# Fitting a nanobody to the end of a MerR helix

The end of a helix poses a mixed chemical problem: exposed backbone groups need hydrogen-bond partners, while neighbouring side chains may be charged or oily. Such a site is found on this target, a bacterial MerR family transcriptional regulator.

Target sequence: MTQRRLSKAVGIGTASRLTDVEVHTLRYWEDEFGGLLDPIRTEGGQRRYRPEDIDLIERIKGLLRDEMLTIPGARRRLVEEAQAA

Starting nanobody: QVQLQESGGGLVQPGGSLRLSCAASGSISSDNRMGWYRQTPGNQRELVATISSGGRTYYADSLKGRFTISRENAENTVYLQMNSLKPEDTAIYYCKYRLIRRGDIFDDYWGQGTQVTVSS

Folding the sequences together gives this model.
Amino acid sequence: MTQRRLSKAVGIGTASRLTDVEVHTLRYWEDEFGGLLDPIRTEGGQRRYRPEDIDLIERIKGLLRDEMLTIPGARRRLVEEAQAA
Amino acid sequence: QVQLQESGGGLVQPGGSLRLSCAASGSISSDNRMGWYRQTPGNQRELVATISSGGRTYYADSLKGRFTISRENAENTVYLQMNSLKPEDTAIYYCKYRLIRRGDIFDDYWGQGTQVTVSS
């Protein structure tokens, strides 16, 4: 990653609208995909999603909802994809 | 508990067609997803196609245009129409049922598989 774009980070409500993933699901995925999906926290504890976090949420959607992988399977696939890049 | 019964497999010549069926019974819900996977010896199961209870489909890229997934919700049955079959489509085809529970928690169920053999 050659450039970090913190000014484009969004809150969980906006991330939910952008991805069409419910807020409670985004919180659940943060727990299940720890180490991969790690949004920034503000001083008040609010989640901030960078553009790369949004892209990852879309990839998680495809793996779980389109391909019907299990969560462990989706984690493995994401790790493999990250290593191949 | 969900039980799945696949049918429609068999032996077919290259270029032929088959239609697979999978009927789900037991603890069925209206919020589910169904799909087809296939497996050759020595390999992991690979995705063929999936369909949501609302009818949204997804296909593996290598199979696009030759296979069509469809479902009949009233009978909890999913179908796979396979056209222009090739020897490399030879595999055991498995039905998968995903029961979606509250909070994006799900339980997965697999059928026993049906053999498809494409041979000249």
């Amino acid at each position: 990653m050659t450039q970090r774009r913190l000014s484009k980070a969004v809150g969980i409500g906006t991330a939910s609208r952008l991805t069409d993933v419910e807020v409670h699901t985004l919180r659940y995925w943060e727990d299940e995909f720890g180490g991969l999906l790690d949004p920034i926290r503000t001083e008040g504890g609010q989640r901030r999603y960078r553009p790369e976090d949004i892209d990852l949420i879309e990839r998680i959607k495809g793996l779980l909802r389109d391909e019907m992988l299990t969560i462990p399977g989706a984690r493995r696939r994401l790790v493999e994809e990250a290593q191949a890049a | 508990q969900v039980q799945l019964q696949e049918s429609g497999g068999g032996l077919v010549q290259p270029g032929g067609s088959l239609r697979l069926s999978c009927a789900a019974s037991g603890s069925i819900s209206s919020d589910n997803r169904m799909g087809w996977y296939r497996q050759t010896p020595g390999n992991q199961r690979e995705l063929v196609a999936t369909i949501s209870s609302g009818g949204r489909t997804y296909y593996a890229d290598s199979l696009k245009g030759r296979f069509t997934i469809s479902r009949e919700n009233a009978e909890n049955t999913v179908y796979l129409q396979m056209n222009s079959l090739k020897p490399e489509d030879t595999a055991i085809y498995y039905c998968k049922y995903r029961l979606i529970r509250r909070g994006d928690i799900f339980d997965d169920y697999w059928g026993q598989g049906t053999q498809v053999t494409v041979s000249s």

All structures and binding outcomes here are computed predictions, and none comes from an assay. Residues are numbered sequentially along each chain, without an antibody numbering scheme. Every swap is in the binder, and each mutant is built from and compared with the incumbent, the best design so far. Swaps carry forward only when their mutant becomes the incumbent.

## R33M + K96V

Is the binder with R33M + K96V weaker or stronger? It is predicted to be stronger, and becomes the incumbent.

In CDR1, Arg33 lay against target Arg65 and Met68, putting like charges close together. Met33 keeps that packing without the charge. In CDR3, Val96 gives up the hydrogen bond from Lys96 to the backbone of target Met68 but still rests against that residue. Binder Arg56 also gains a hydrogen bond to the backbone of target Arg65. Less repulsion and a more hydrophobic setting for the target's methionine may help, though neither swap is isolated.

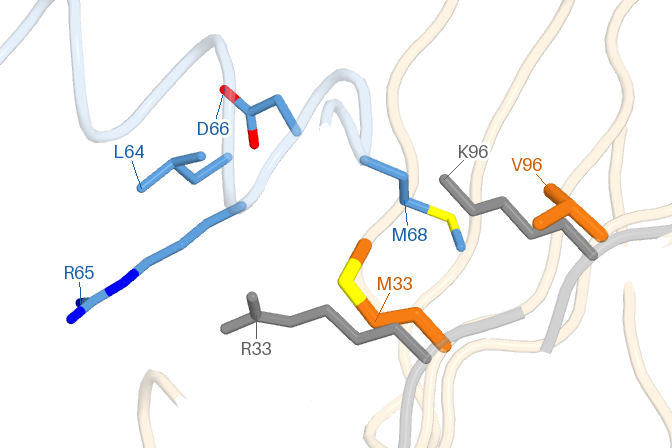
R33M + K96V near target Leu64, Arg65, Asp66 and Met68, with old side chains gray, new ones orange and target residues blue. Here and below, any dashes link polar atoms that lie close in one sampled model; the text goes by what most predictions agree on, which may be fewer bonds.

## D104G

Does D104G improve complementarity with the target? No, predicted binding is about the same.

Asp104 in CDR3 only grazes target Thr25, Tyr28 and Trp29, and glycine still brushes the first two. The carboxylate appears to contribute little in this setting.

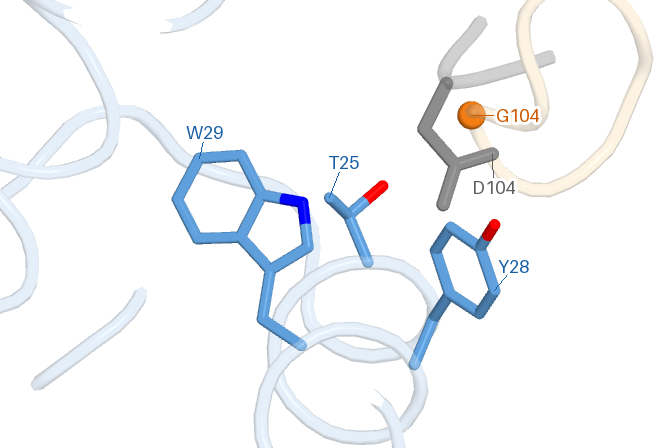
D104G beside target Thr25, Tyr28 and Trp29.

## R98A + D104N

Does the R98A + D104N mutant lose affinity? Yes, predicted affinity falls sharply.

Arg98 in CDR3 hydrogen-bonds to the backbone of target Leu64, Met68 and Leu69 and lies against Met68. Its guanidinium suits the free carbonyls at a helix end, which alanine's methyl cannot satisfy. The mutant has no reliable pose, but since binder position 104 has just tolerated glycine, losing the arginine is the likelier cause.

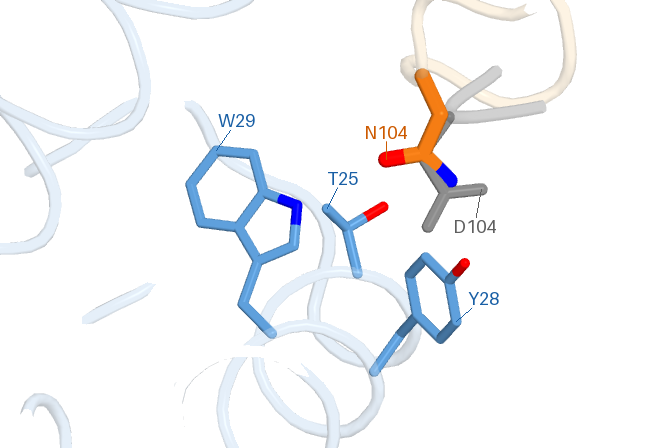
D104N overlaid on the incumbent's pose, near target Thr25, Tyr28 and Trp29.

## G54R

Weaker or stronger: the binder with G54R? Neither, by prediction, so the incumbent stays.

Position 54 in CDR2 makes no lasting target contact as glycine or arginine, so the added charge finds no partner. Elsewhere, binder Asp104 gains a hydrogen bond and packing with target Thr25, without evident benefit.

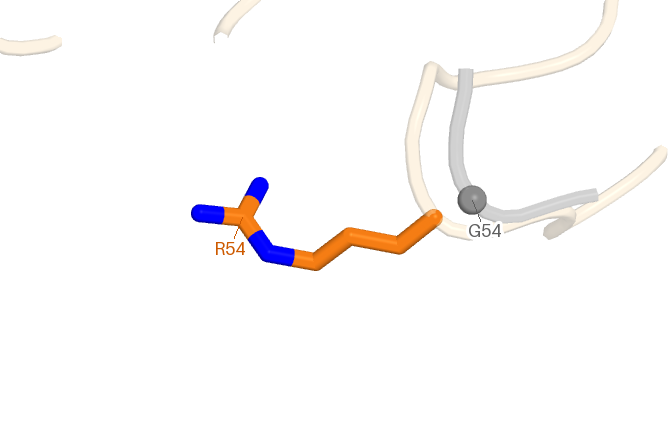
G54R, with no target residue close enough to be drawn.

## T50L + Y58L

Does T50L + Y58L improve the fit at the interface? No, modelled binding is far worse.

In CDR2, Thr50 hydrogen-bonds to the backbone of target Asp66 and touches Met68, while Tyr58 lies across target Asp66 and Glu67. Leucine offers neither a hydroxyl nor a flat ring. Either loss could matter, and the mutant's placement is too uncertain to say which.

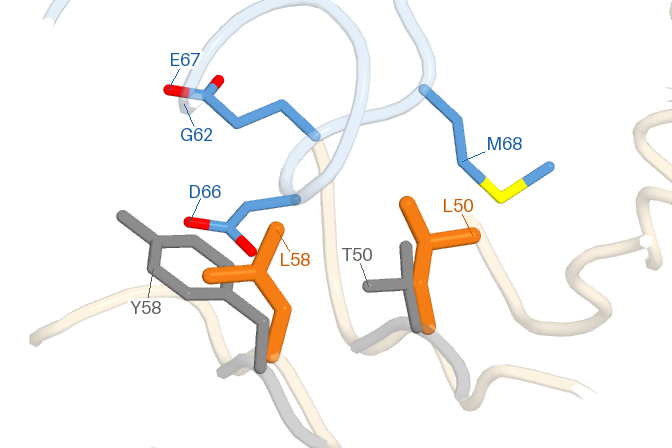
T50L + Y58L overlaid on the incumbent's pose, near target Gly62, Asp66, Glu67 and Met68.

## G35A + R56H

Does G35A + R56H cost affinity? Yes, the computed loss is large, and no dependable pose emerges.

Arg56 in CDR2 forms a salt bridge with target Asp66 and a hydrogen bond to the backbone of target Arg65. Histidine, shorter and mostly neutral, is unlikely to do both. Binder Gly35 just brushes target Met68, and a methyl there may add crowding.

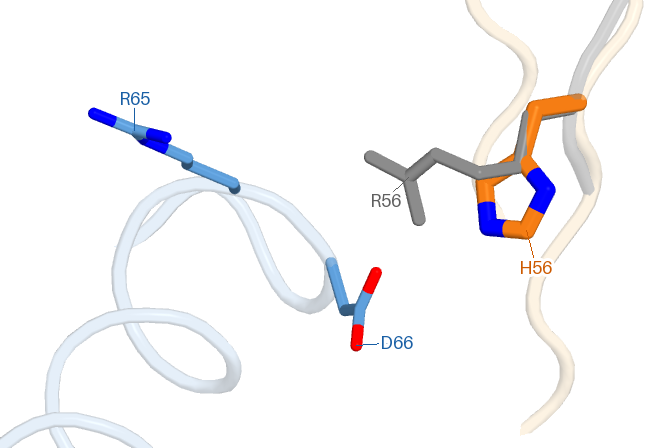
R56H overlaid on the incumbent's pose, beside target Arg65 and Asp66.

## D104Q + D108W

Is binding weaker or stronger with D104Q + D108W? It is predicted to be much weaker.

Both binder aspartates are peripheral: Asp104 skims target Thr25, Tyr28 and Trp29, and Asp108 skims target Met68 and Thr70. These light contacts do not explain the drop, and the mutant cannot be placed reliably. The bulky tryptophan might disturb the shape of CDR3.

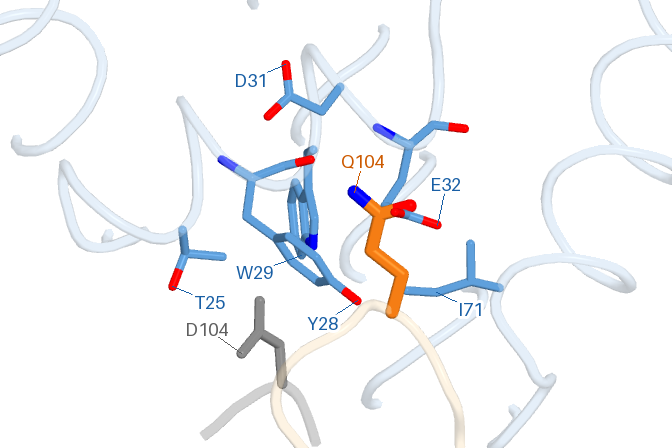
D104Q overlaid on the incumbent's pose, with target residues including Thr25, Tyr28 and Trp29.

## R56K + F106L

Does R56K + F106L improve complementarity? No, predicted binding worsens greatly.

Binder Lys56 keeps the salt bridge to target Asp66 but loses arginine's hydrogen bond to the backbone of target Arg65. In CDR3, Phe106 rested on target Thr70, whereas Leu106 finds no stable contact. New packing of binder Ile105 on target Leu64 does not compensate. Preserving charge and hydrophobicity appears insufficient when the shapes change.

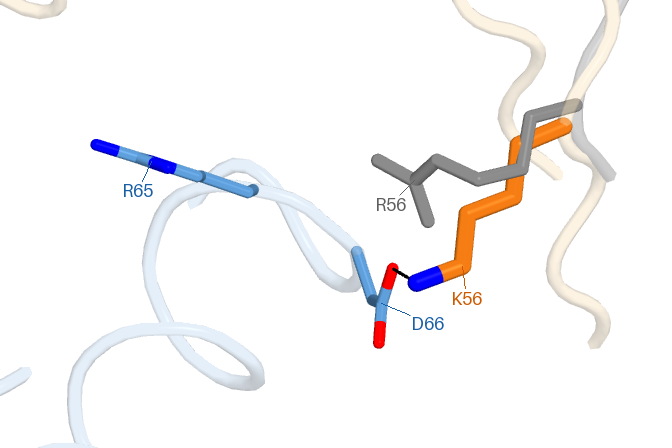
R56K beside target Arg65 and Asp66.

## M34Y + R98A

Does the M34Y + R98A mutant lose affinity? Yes, it is expected to lose a great deal, and its pose is unresolved.

Alanine again removes the binder side chain that bonds to the backbone of target Leu64, Met68 and Leu69. Binder Met34 scarcely reaches target Met68. This position usually points into a nanobody's core, so tyrosine could also strain the fold.

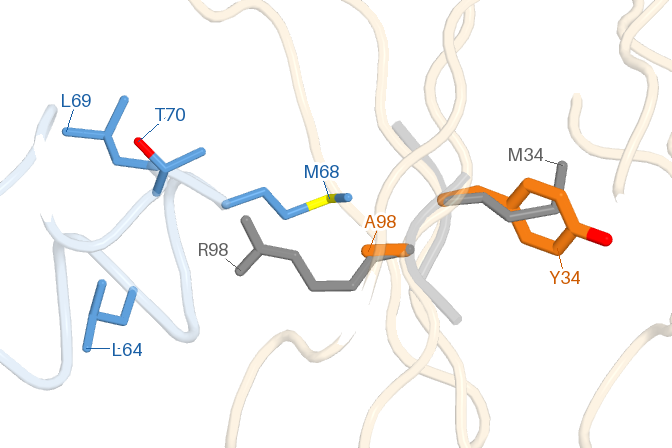
M34Y + R98A overlaid on the incumbent's pose, near target Leu64, Met68, Leu69 and Thr70.

## M33W

Weaker or stronger: the binder with M33W? Far weaker in the prediction, with no trustworthy pose.

Binder Met33 fits against target Arg65 and Met68, as arginine did before it. Both are flexible, unbranched chains, whereas tryptophan carries a broad, rigid indole. This lone swap suggests that the space cannot take a large ring, however hydrophobic.

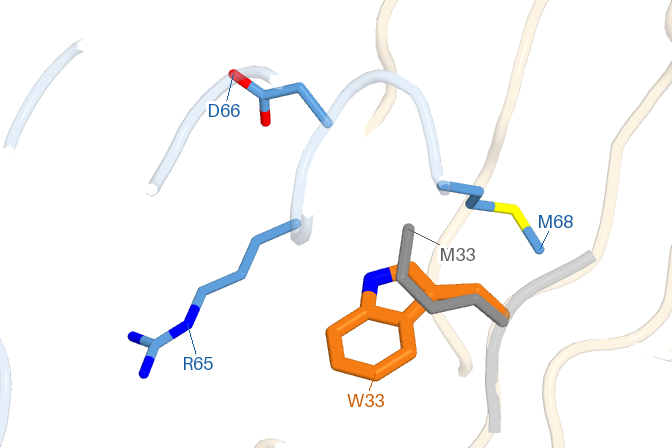
M33W overlaid on the incumbent's pose, beside target Arg65, Asp66 and Met68.

## T50V + R98L

Does T50V + R98L make a better match to the target? No, computed binding is much worse, and the binder's placement is uncertain.

Valine copies threonine's shape without the hydroxyl that bonds to the backbone of target Asp66. Leucine cannot replace arginine's bonds to the backbone of target Leu64, Met68 and Leu69. Covering polar backbone with hydrocarbon would strip away water and leave it unpartnered, a plausible cost of either swap.

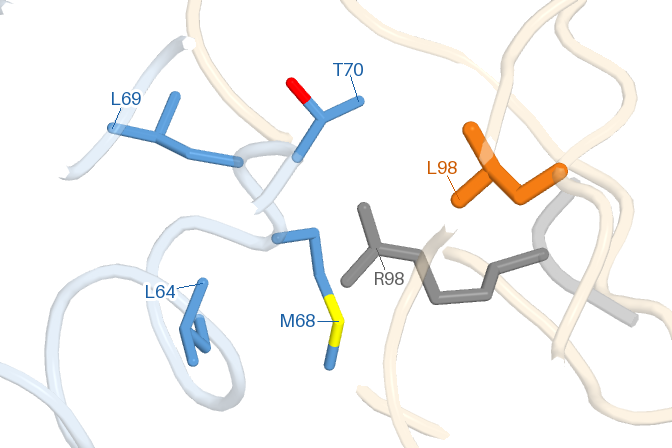
R98L near target Leu64, Met68, Leu69 and Thr70.

## T50S + R56F

Is affinity lost with T50S + R56F? Yes, the predicted loss is severe, and no convincing complex forms.

Serine keeps the hydroxyl of binder Thr50 but drops a methyl that may help it pack against target Met68. Phenylalanine can neither pair with target Asp66 nor hydrogen-bond to the backbone of target Arg65. R56F is the more drastic change, though the effects cannot be separated.

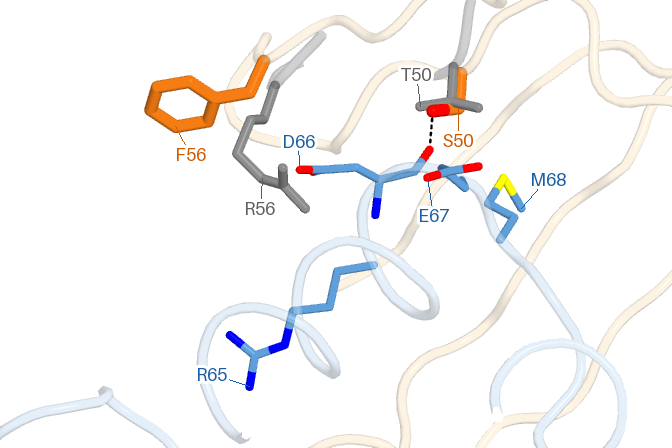
T50S + R56F beside target Arg65, Asp66, Glu67 and Met68.

## G35P

Does G35P make the binder weaker or stronger? Much weaker, as modelled, with no settled pose.

Binder Gly35 makes only glancing contact with target Met68. Proline adds bulk, restricts the backbone and removes an amide hydrogen, so it may distort the binder's strand or take up room that the target's methionine needs.

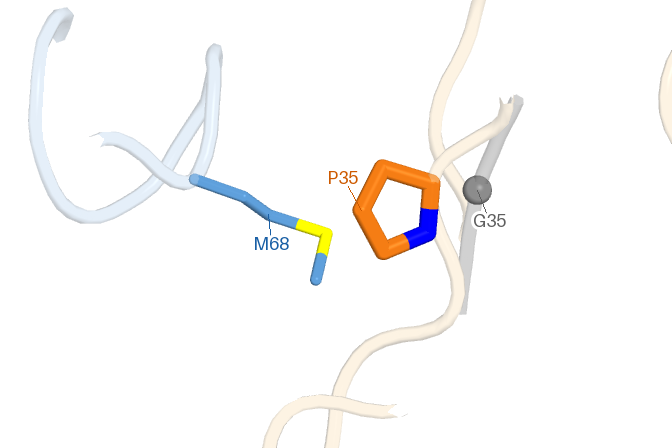
G35P overlaid on the incumbent's pose, beside target Met68.

## L99M + I105R

Does L99M + I105R improve complementarity? Yes, predicted binding improves, and this mutant becomes the incumbent.

In CDR3, Ile105 had no consistent target contact, but Arg105 lies against target Tyr28, a pairing that suits a flat guanidinium and an aromatic ring. Binder Asp104 also gains packing on target Thr25, and binder Phe106 on target Leu64. Binder position 99 lacks steady contact before and after, so I105R is the more visible contributor, although Met99 could influence the loop indirectly.

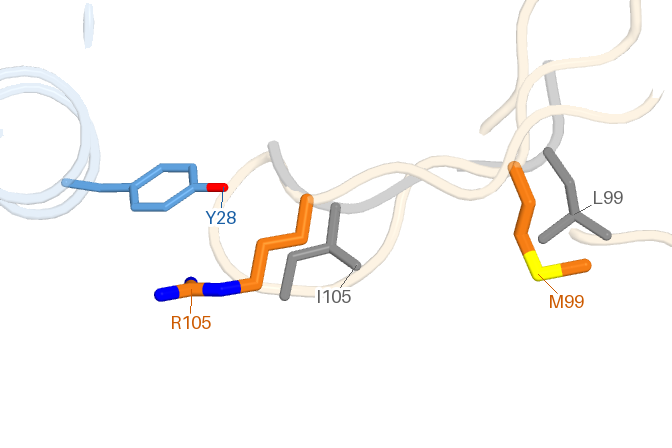
L99M + I105R with target Tyr28.

## M33R + Y58N

Does the M33R + Y58N mutant lose affinity? No, predicted affinity is roughly preserved, and the incumbent stays.

Binder Arg33 keeps the packing on target Arg65 and Met68 and brings back the like-charge pairing, but now also hydrogen-bonds to the backbone of Arg65. Binder Asn58 still touches target Asp66 and bonds to its backbone, while giving up tyrosine's contact with target Glu67. Elsewhere, the backbone of binder Gly103 bonds to target Thr25, but binder Arg56 loses its bond to target Arg65, and binder Phe106 leaves target Leu64. Gains and losses seem to cancel.

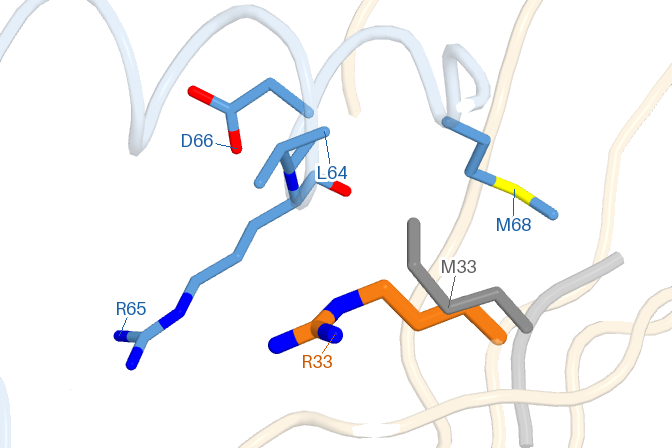
M33R near target Leu64, Arg65, Asp66 and Met68.

## R98N + D108V

Weaker or stronger: the binder with R98N + D108V? Far weaker by computation, without a reliable pose.

Asparagine can donate hydrogen bonds, but is probably too short to reach the backbone of target Leu64, Met68 and Leu69 as binder Arg98 does. Binder Asp108 only grazes target Thr70, yet both mutants that replace it fare badly, so it may share responsibility.

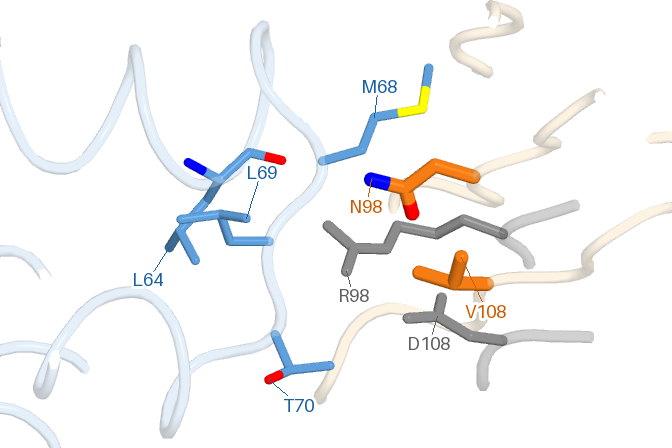
R98N + D108V near target Leu64, Met68, Leu69 and Thr70.

## D104G alongside Met99 and Arg105

Does D104G improve the fit of the current incumbent? Yes, modelled binding improves, and the swap carries forward.

In this background, binder Asp104 packs against and hydrogen-bonds to target Thr25, and forms a salt bridge with target Arg65. Glycine gives up the side chain, but the backbones of binder Gly103 and Gly104 now bond to Thr25, and binder Phe106 gains packing on target Ile71. Glycine's freedom may let the loop settle more closely. The same swap was neutral before L99M + I105R, so its value apparently depends on the surrounding loop.

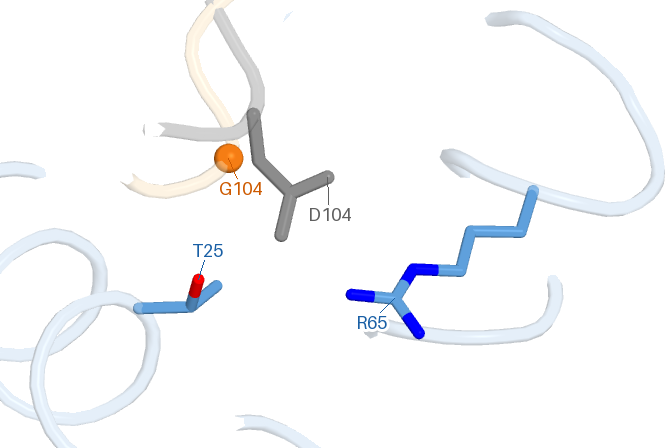
D104G with target Thr25 and Arg65.

## R105M + F106I

Does R105M + F106I cost affinity? Yes, predicted affinity drops steeply.

Binder Met105 still lies against target Tyr28. Ile106, however, fails to keep phenylalanine's contacts with target Leu64 and Ile71, and binder Gly104 loses its backbone bond to target Thr25. Leucine also lost contact at binder position 106, which suggests that the ring's reach matters, although neither replacement was made alone.

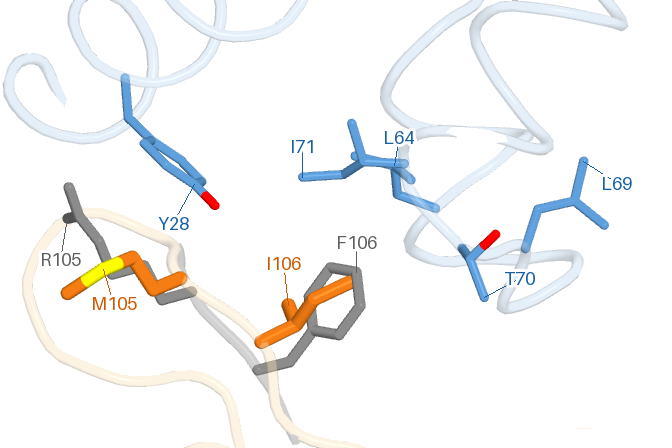
R105M + F106I near target Tyr28, Leu64, Leu69, Thr70 and Ile71.

## G35V + R98A

Is the binder with G35V + R98A weaker or stronger? It is predicted to be far weaker, and cannot be placed with confidence.

Alanine cannot make the bonds from binder Arg98 to the backbone of target Leu64, Met68 and Leu69. Valine adds a branched side chain where binder Gly35 only skimmed target Met68. Either change might be enough to cause the loss.

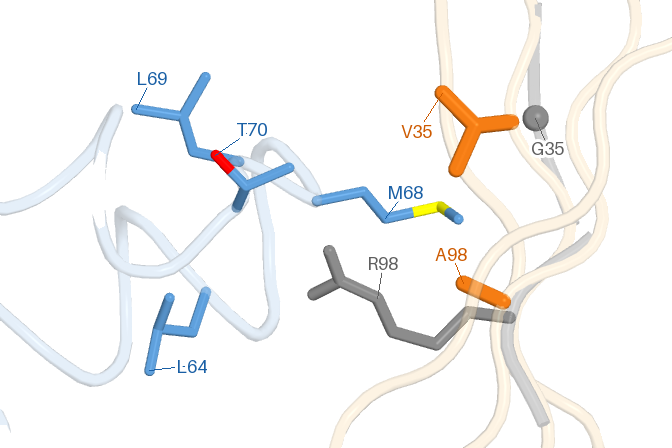
G35V + R98A overlaid on the incumbent's pose, near target Leu64, Met68, Leu69 and Thr70.

## R33M + K96V + L99M + D104G + I105R

The best design overall carries these five swaps. It is predicted to bind far better than the starting nanobody, and its interface is modelled with confidence.

Final nanobody: QVQLQESGGGLVQPGGSLRLSCAASGSISSDNMMGWYRQTPGNQRELVATISSGGRTYYADSLKGRFTISRENAENTVYLQMNSLKPEDTAIYYCVYRMIRRGGRFDDYWGQGTQVTVSS

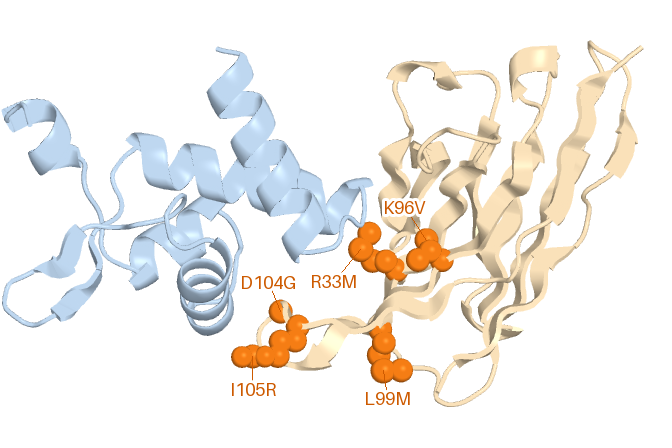
The whole final complex, with the target pale blue, the binder pale orange and side chains that differ from the start as orange spheres.

## What this target wants from a binder

The predictions favor hydrogen-bond donors aimed at the target backbone from Leu64 to Leu69. Binder Arg98, Arg56, Thr50 and framework Tyr37 supply them, and Arg56 also pairs with target Asp66. Every mutant replacing one of the first three fares much worse, though always alongside a second swap.

Around target Met68, they favor flexible or compact nonpolar side chains, namely binder Met33 and Val96 together, with glycine kept at 35. Binder Leu47 and Tyr58 cover target Glu67, although asparagine at 58 is tolerated when paired with Arg33.

Along CDR3, they favor glycines at 103 and 104 presenting backbone to target Thr25, arginine at 105 (introduced with Met99) against target Tyr28, and phenylalanine at 106 reaching target Leu64 and Ile71.

The predictions argue against tryptophan at binder position 33 and proline at 35. With less certainty about the individual swaps, they also argue against shortening Arg56 or Arg98, making Thr50 nonpolar, making Asp108 hydrophobic, or trading the Phe106 ring for a smaller aliphatic side chain.